The target was the bacterial sulfur carrier protein CysO.

Target sequence: MSKIHIPTPLRQYVGKQTAVEVPGTTVGEAMSALVERHPDLRKHLYTEEGKLRAFVNLYVNDEDIRYLQKEATALKEGDNISIVPSIAGGAA

Starting nanobody, numbered sequentially along the chain: DVQLVESGGGLVQAGGSLRLSCAASGFTFSSSDMYWGRQAPGKGREWVSGILASDGTTYYASSVKGRFTISRDNAKNTLYLQMNNLKPEDTALYYCATTQDDDDDKFYDKVYWGQGTQVTVSS

The predicted pose of the binder on its target:
């Protein structure tokens, strides 16, 4: 099981929990398990095309998954995933 | 090409109000999510607020919730940020941003930023 830390703007969609424990061997699987358990959360994390919203950034143990294997980043027992409100990267 | 031009910044006393505007062109504004960010001197860029194109759902950073209001006018291709009860810590360069689909990236959209408009809040 991994723990997903929920940022303040989204806690209302997970019963005001600060973190949710989920199964999964990758970040993608863990995020899928989260939104299956809390379907109202899906639209706040993902676009209609299934991409992460720009203000939703994911970290595993304080490392941005963009610099790892993105959604395929492997998880081990007790790993921490953080959903961090920020707008990373892009062209000006 | 995507063009975002912010305006409405200025100098204001603590407790005051400002309304920022972001004029958008070069993309379909009504179908694009829009965001405000800010950057204080010597600090990294901070997300402030967002508004979804799909249903108009709004989001706020905890530091501004209850004081700032994001809105959009699709007929004018303009994004707004109403800032009330301003504090010295709100002093920053404020940017609007949008996302566009990136066919080569199935997980992330491409993010475009404006040049920014300065907001200075004096005590």
């Amino acid at each position: 099981m991994s723990k997903i830390h929920i940022p303040t703007p989204l806690r209302q969609y997970v019963g005001k929990q600060t973190a949710v424990e989920v199964p999964g061997t990758t970040v993608g699987e863990a995020m899928s398990a989260l939104v299956e358990r809390h379907p109202d959360l899906r639209k706040h994390l993902y676009t209609e095309e299934g991409k992460l919203r720009a203000f939703v950034n994911l970290y595993v143990n304080d490392e941005d998954i963009r610099y790892l294997q993105k959604e395929a980043t492997a998880l081990k027992e007790g790993d921490n995933i953080s959903i961090v409100p920020s707008i990373a990267g892009g062209a000006a | 090409d995507v063009q975002l031009v912010e305006s409405g910044g200025g100098l204001v006393q603590a407790g005051g109000s400002l309304r920022l505007s972001c004029a958008a062109s070069g993309f379909t504004f009504s179908s694009s999510d829009m965001y405000w960010g800010r950057q204080a001197p010597g600090k990294g860029r901070e997300w402030v607020s967002g508004i979804l194109a799909s249903d108009g759902t709004t989001y706020y950073a905890s530091s501004v919730k209850g004081r700032f209001t994001i809105s959009r006018d699709n007929a004018k291709n303009t994004l707004y940020l109403q800032m009330n009860n301003l504090k010295p810590e709100d002093t920053a360069l404020y940017y609007c941003a949008t996302t566009q689909d990136d066919d080569d990236d199935k997980f992330y959209d491409k993010v475009y930023w404006g040049q920014g408009t300065q907001v200075t809040v004096s005590s």

Every structure and effect described here came from computing and comparing models of the complex, and none was measured.

## Variant 1: Leu52Phe

Leu52, in the binder's CDR2, lay against Arg53 in a loop of the target and was replaced with phenylalanine. The substitution was predicted to be strongly deleterious. The variant could not be placed on the target with confidence, so its contacts were unknown, but a rigid ring may have been too bulky for the space beside the arginine. The starting design remained the parent.

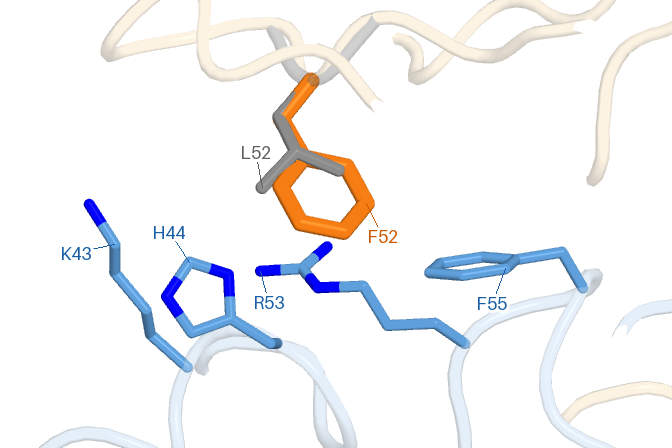
Leu52Phe laid onto the parent's pose, with the old side chain in gray, the new one in orange, and target residues Lys43, His44, Arg53 and Phe55 in blue. The close-ups each come from a single predicted structure, whose polar contacts are dashed; some don't hold up in repeat predictions, and the text doesn't count them.

## Variant 2: Leu52Asp, Lys106Glu, Tyr112Phe

The same leucine became aspartate, alongside two CDR3 substitutions: Lys106Glu, where the lysine had grazed target Gly50, Lys51 and Glu71, and Tyr112Phe, which had no steady partner. Together they were expected to hurt badly, and no reliable binding mode emerged. Loss of nonpolar contact with target Arg53 was one plausible cause, although the three effects could not be separated.

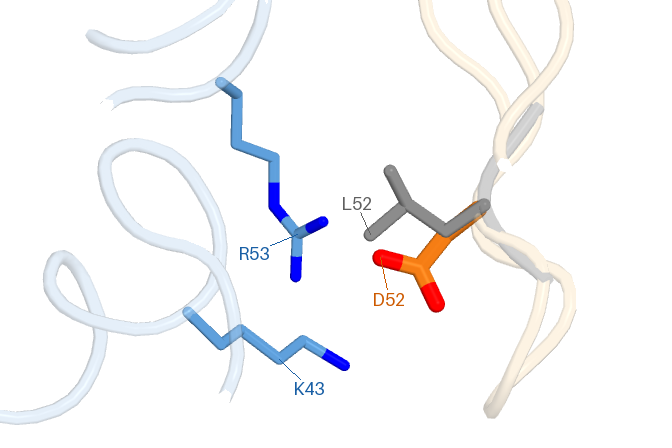
Leu52Asp superimposed on the parent's pose, beside target Lys43 and Arg53.

## Variant 3: Tyr59Arg

Tyr59 in CDR2 hydrogen-bonded to the target's helical His44 and rested against both that residue and Phe55. Arginine in its place was computed to be highly unfavorable, leaving the binder's position uncertain. Arginine can donate hydrogen bonds, but its flexible, charged side chain was probably a poor substitute for a ring against two aromatic partners.

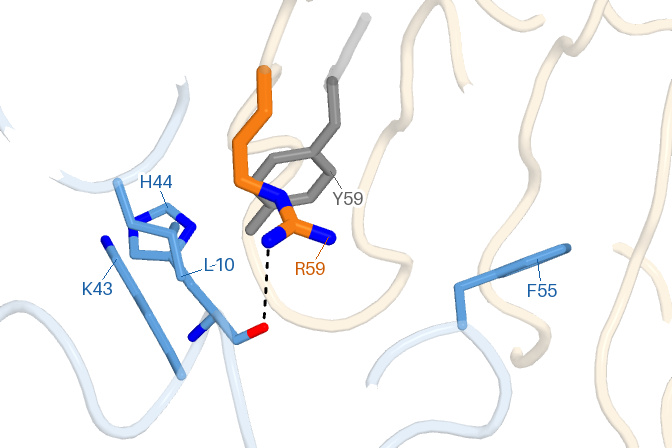
Tyr59Arg with target Leu10, Lys43, His44 and Phe55.

## Variant 4: Asp55Gln, Lys106Gln

Glutamine replaced both Asp55 in CDR2, which formed a salt bridge with target Lys43, and Lys106, which met the target only lightly. The pair was expected to reduce affinity. No dependable pose was found. Removing the charge that complemented Lys43 seemed the likelier cause, but neither substitution was examined alone.

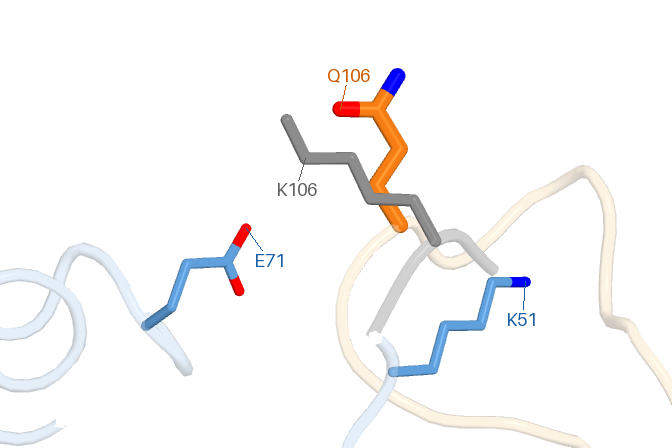
Lys106Gln near target Lys51 and Glu71.

## Variant 5: Tyr59Ile

Isoleucine was substituted for Tyr59, the binder's partner for target His44 and Phe55. This was predicted to be very harmful, and the complex could not be modelled with confidence. Hydrophobicity alone was apparently insufficient, since a branched aliphatic chain offers neither a flat face nor a hydroxyl.

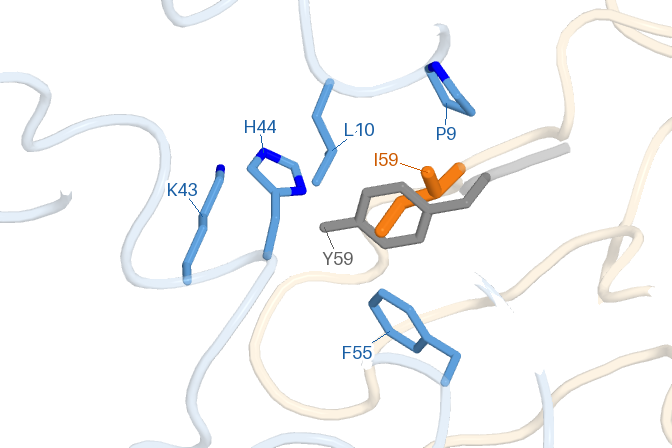
Tyr59Ile among target Pro9, Leu10, Lys43, His44 and Phe55.

## Variant 6: Asp101Leu

Asp101 in CDR3, which formed a salt bridge with the target's loop residue Lys51, was changed to leucine. A large loss of affinity was predicted, with no trustworthy pose. Leucine is branched like aspartate but cannot pair with an ammonium group, which suggested that the lysine needed a polar neighbor here.

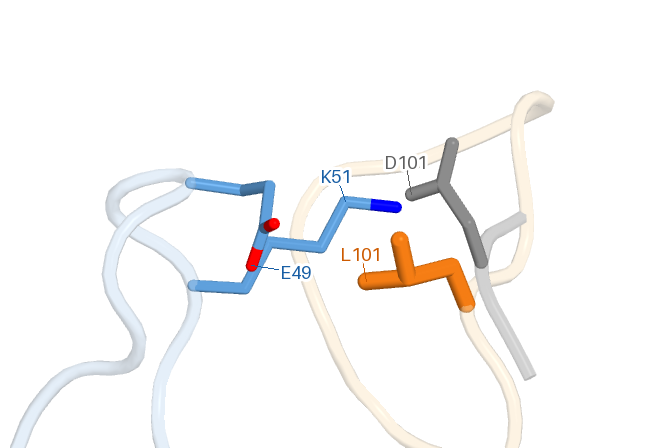
Asp101Leu beside target Glu49 and Lys51.

## Variant 7: Tyr59Asp, Asp101Glu

This variant exchanged the binder's Tyr59, the ring against target His44 and Phe55, for aspartate, and lengthened Asp101, the partner of target Lys51, to glutamate. The combination was computed to be unfavorable, and its contacts could not be established. Because glutamate preserved the charge at position 101, the missing ring was the more obvious suspect, though the longer acid might also have fitted poorly.

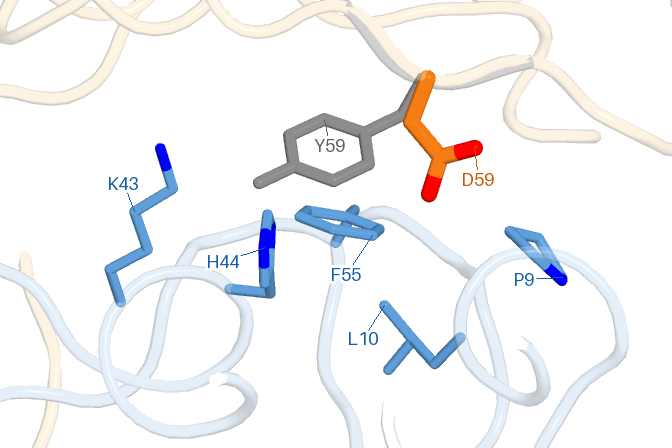
Tyr59Asp laid onto the parent's pose, with target Pro9, Leu10, Lys43, His44 and Phe55.

## Variant 8: Tyr59Gln

The binder's Tyr59 was next replaced with glutamine, whose amide could in principle take over the hydrogen bond to target His44. The substitution was predicted to be severely deleterious and gave no convincing binding mode. Read alongside the isoleucine variant, it suggested that neither polarity nor nonpolar bulk could separately reproduce what tyrosine supplied.

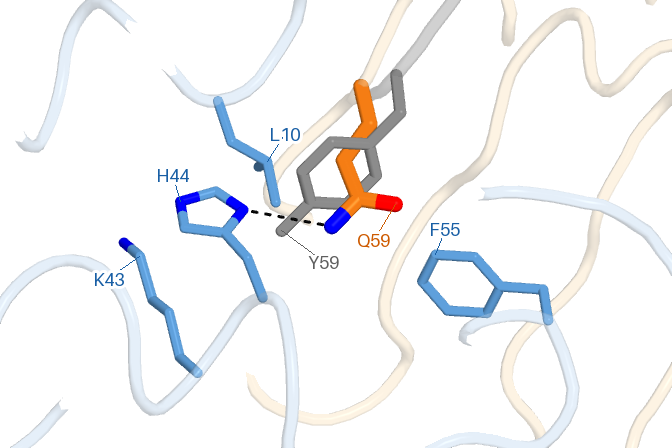
Tyr59Gln with target Leu10, Lys43, His44 and Phe55.

## Variant 9: Asp102Asn, Asp105Glu, Val111Thr

Three conservative substitutions were made in CDR3. Asp102 and Asp105 each had a backbone hydrogen bond with target Lys51, Asp105 also paired with target Lys70, and Val111 touched target Ile87. Changing them to asparagine, glutamate and threonine, respectively, was expected to hurt. Without a reliable pose, the cause could have been lost charge, altered salt-bridge geometry or a hydroxyl beside the nonpolar isoleucine.

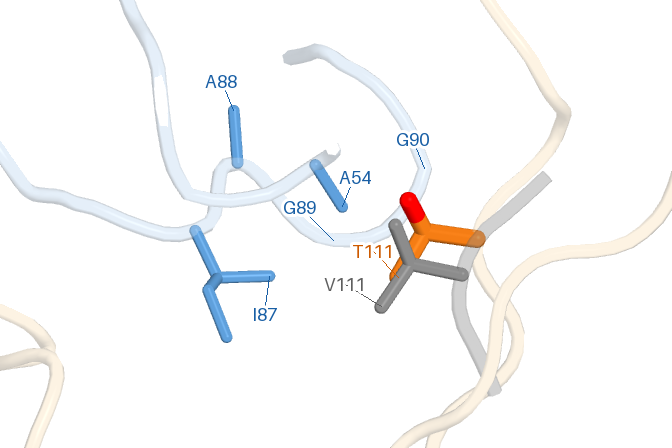
Val111Thr near target Ala54, Ile87, Ala88, Gly89 and Gly90.

## Variant 10: Tyr59Arg, Asp101Ser

Tyr59Arg was combined with Asp101Ser, removing both the ring against target His44 and Phe55 and a salt bridge to target Lys51. The variant was predicted to be harmful, and its placement was again uncertain. The penalty was smaller than for Tyr59Arg alone, a difference that no contacts were available to explain. It cautioned against treating the charge at position 101 as indispensable.

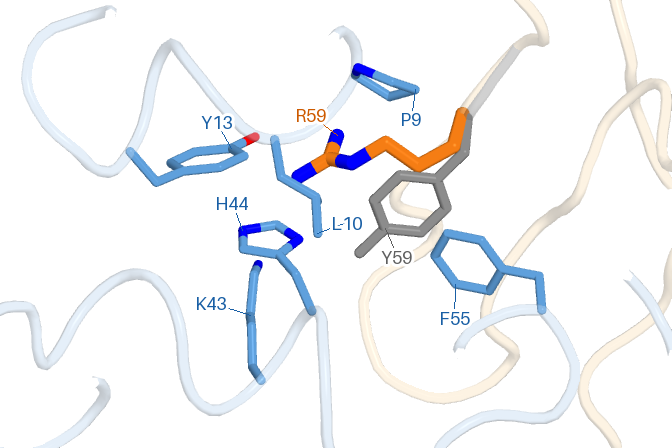
Tyr59Arg overlaid on the parent's pose, with target Pro9, Leu10, Tyr13, Lys43, His44 and Phe55.

## Variant 11: Tyr108Glu, Val111Asn

Tyr108 in CDR3 lay against target Leu52, Arg66 and Lys70, while Val111 met target Ile87. Their replacement with glutamate and asparagine was expected to reduce affinity sharply. No well-defined complex resulted. Both substitutions traded packing surface for polar groups that are costly to remove from water, and either could have been responsible.

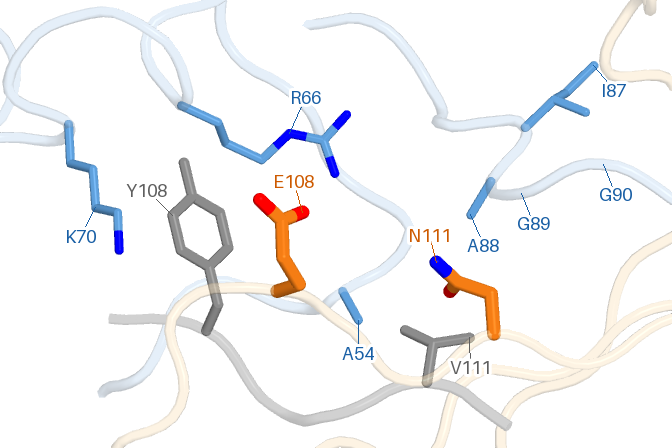
Val111Asn and Tyr108Glu with target Ala54, Arg66, Lys70 and Ile87 through Gly90.

## Variant 12: Tyr108Asp

Here the binder's Tyr108 alone was changed, putting aspartate where the ring had met target Leu52, Arg66 and Lys70. The change was computed to be strongly unfavorable and yielded no secure pose. Although two of those neighbors were basic, arginine and lysine also have long hydrocarbon segments, which a ring could presumably cover and a short carboxylate could not.

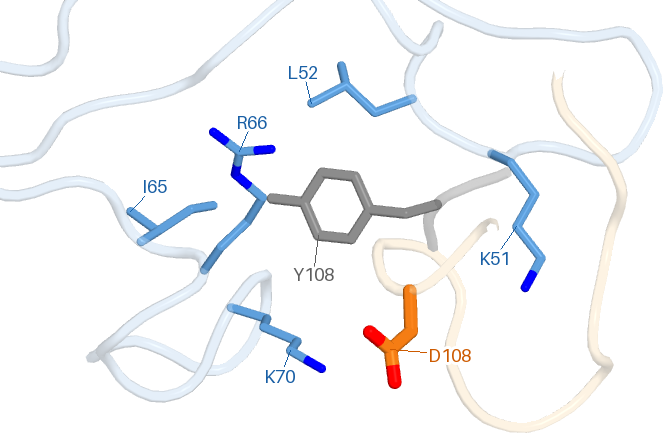
Tyr108Asp among target Lys51, Leu52, Ile65, Arg66 and Lys70.

## Variant 13: Phe107Tyr

Phe107 in CDR3 shared a main-chain hydrogen bond with target Leu52 and made contact with target Leu52, Leu58 and Glu71. Its conversion to tyrosine was predicted to be beneficial. The hydrogen bond persisted, while the ring now lay against target Lys70 and Glu71. A hydroxyl-bearing ring may have suited these charged neighbors while preserving aromatic bulk. This variant became the parent.

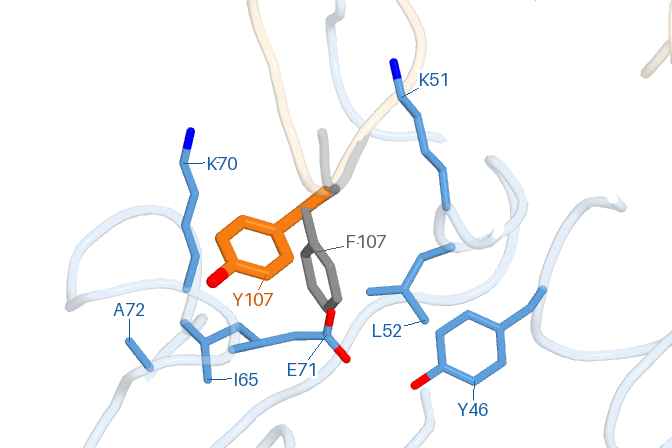
Phe107Tyr with target Tyr46, Lys51, Leu52, Ile65, Lys70, Glu71 and Ala72.

## Variant 14: Asp103Pro, Asp109Asn

In CDR3, proline replaced Asp103, which had no lasting target contact, and asparagine replaced Asp109, which formed a salt bridge with target Lys51. The pair was expected to enhance affinity. Pro103 likewise had no steady partner, and Asn109 only brushed target Thr47 and Lys51, so the contacts did not explain the gain. Proline may have stiffened the loop, or removing two acids may have eased repulsion within it. Both substitutions were carried forward.

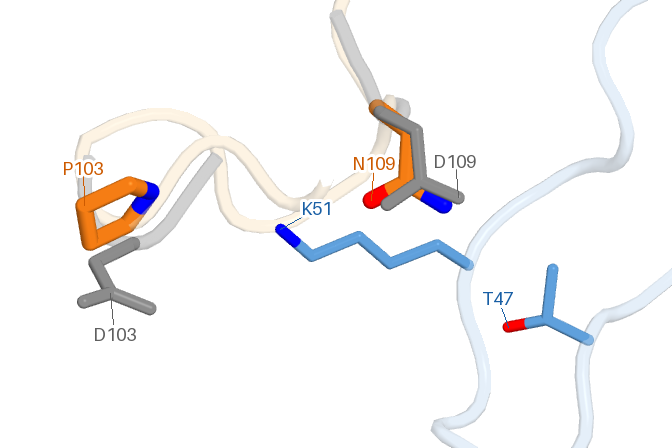
Asp109Asn and Asp103Pro with target Thr47 and Lys51.

## Variant 15: Pro103Asp, Tyr107Gly

The binder's Pro103, without a steady contact, reverted to aspartate, and Tyr107, which rested on target Lys70 and Glu71, became glycine. This was predicted to be highly deleterious. Asp103 grazed target Lys51, and Gly107 kept the main-chain bond to target Leu52 but none of the packing. Hydrogen bonds from binder Thr57 to target Lys43 and from binder Asp105 to target Lys51 also disappeared. Losing the ring and loosening the loop probably unsettled the wider interface.

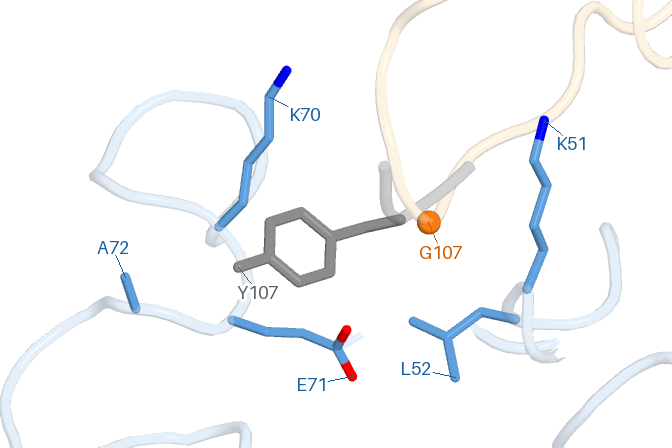
Tyr107Gly beside target Lys51, Leu52, Lys70, Glu71 and Ala72.

## Variant 16: Lys106Pro

Lys106 in CDR3, in only glancing contact with target Lys51, was replaced with proline. The substitution was expected to hurt and was not retained. Pro106 made the same marginal contact, leaving the result unexplained, although proline might have strained the backbone next to the binder's Tyr107.

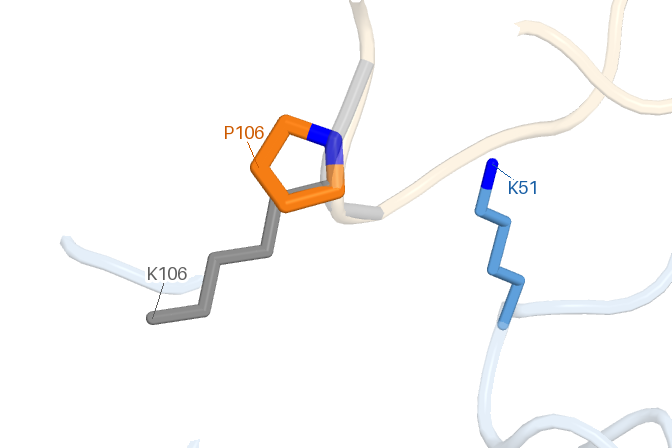
Lys106Pro next to target Lys51.

## Variant 17: Asp101Arg, Asp105Tyr, Tyr107Met

Arginine and tyrosine replaced the binder's Asp101 and Asp105, the salt-bridge partners of target Lys51 and Lys70, and methionine replaced Tyr107, which lay on target Lys70 and Glu71. The set was computed to be very unfavorable, with no credible pose. A positive charge facing Lys51, the loss of both acids and the missing ring at position 107 could each have contributed.

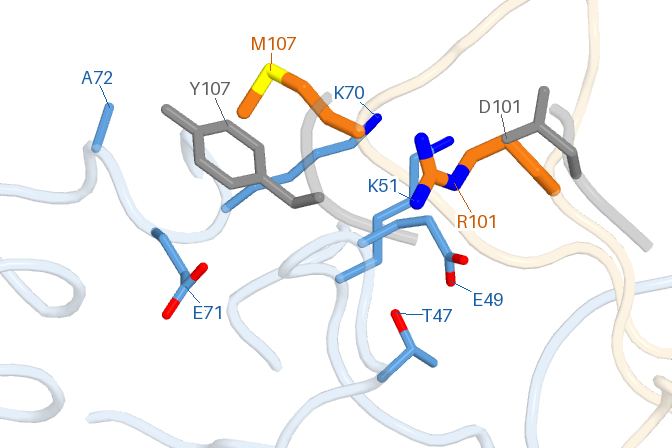
Tyr107Met and Asp101Arg laid onto the parent's pose, with target Thr47, Glu49, Lys51, Lys70, Glu71 and Ala72.

## Variant 18: Thr99Glu, Gln100Leu, Lys106Pro

Lys106Pro was joined by two other CDR3 substitutions, Thr99Glu and Gln100Leu. In the parent, Thr99 had just reached target Ala54, Gln100 had no consistent contact, and Lys106 had skimmed target Lys51. Together the three were predicted to be helpful.

Glu99 formed a hydrogen bond to the backbone of target Ala54, while Leu100 and Pro106 added no contacts. The binder also shifted. Its Tyr59 gained target Ile87 and Ala88, its framework Trp47 exchanged target Pro85 and Ile87 for Ala54, and its Tyr35 lost Ala54. Since Lys106Pro alone had been computed to be unfavorable, the longer reach of glutamate was a plausible source of the gain, though it was never isolated. All three substitutions passed into the new parent.

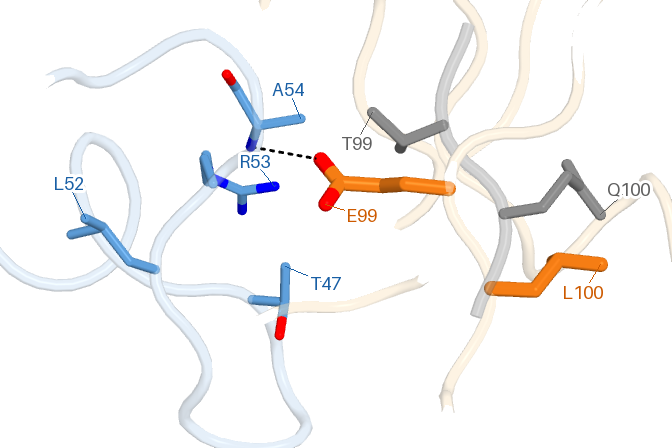
Thr99Glu and Gln100Leu with target Thr47, Leu52, Arg53 and Ala54.

## Variant 19: Leu52Gln

The binder's Leu52, still lying against target Arg53, was changed to glutamine. Affinity was expected to fall greatly. Yet Gln52 kept that contact and added a hydrogen bond to the backbone of target Lys43, while binder Glu99 also came to touch Arg53. The contacts therefore did not account for the loss, though burying an amide may have cost more than its hydrogen bond repaid. The parent was retained.

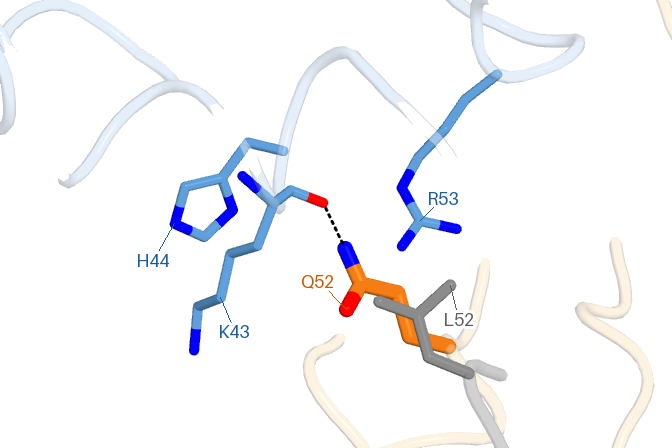
Leu52Gln beside target Lys43, His44 and Arg53.

## What the predictions favored

The best design was variant 18, which carried Thr99Glu, Gln100Leu, Asp103Pro, Lys106Pro, Phe107Tyr and Asp109Asn, all in CDR3. It was computed to be far more favorable than the starting design, and its interface was modelled with confidence.

Final sequence: DVQLVESGGGLVQAGGSLRLSCAASGFTFSSSDMYWGRQAPGKGREWVSGILASDGTTYYASSVKGRFTISRDNAKNTLYLQMNNLKPEDTALYYCATELDDPDDPYYNKVYWGQGTQVTVSS

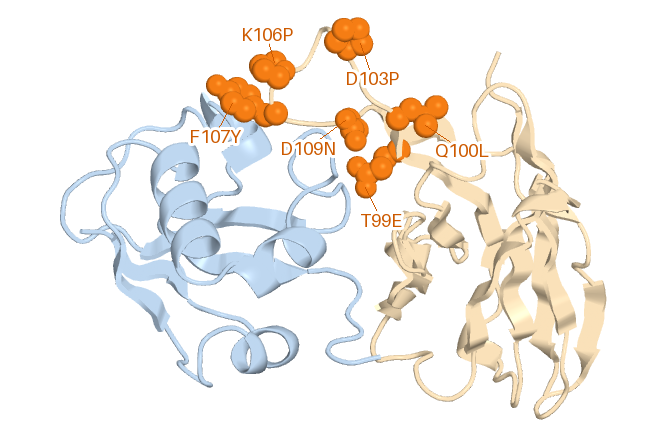
The whole final complex, with the target in pale blue, the binder in pale orange and the side chains that differ from the start as orange spheres.

The predictions favored a binder with tyrosines at three positions. Tyr59 hydrogen-bonded to target His44 and covered Phe55 and the Ile87 to Gly89 loop. Tyr107 lay on target Lys70 and Glu71 while its main chain paired with target Leu52, and Tyr108 covered target Leu52, Arg66 and Lys70. At binder position 52, facing target Arg53, leucine was preferred to both an aromatic and a polar replacement.

Around these, the favored design placed acids opposite the target's basic residues: Asp33 with Arg53, Asp55 with Lys43, Asp101 with Lys51 and Asp105 with Lys70. Its Glu99 reached the target backbone at Ala54, and its Tyr35 and Trp47 supplied further aromatic surface for target Phe55, although positions 33, 35 and 47 were never varied.

The predictions argued against removing any of the three tyrosine rings, even for a complementary charge or a possible hydrogen bond, and against a nonpolar leucine at position 101. Variants that made binder position 111 polar or removed the acid at 55 or 105 also fared poorly, though always in company with other substitutions. Not every salt bridge was needed, as the loss of Asp109 showed. The predicted gains came from keeping the aromatic contacts and CDR2 in place while adjusting CDR3 around them.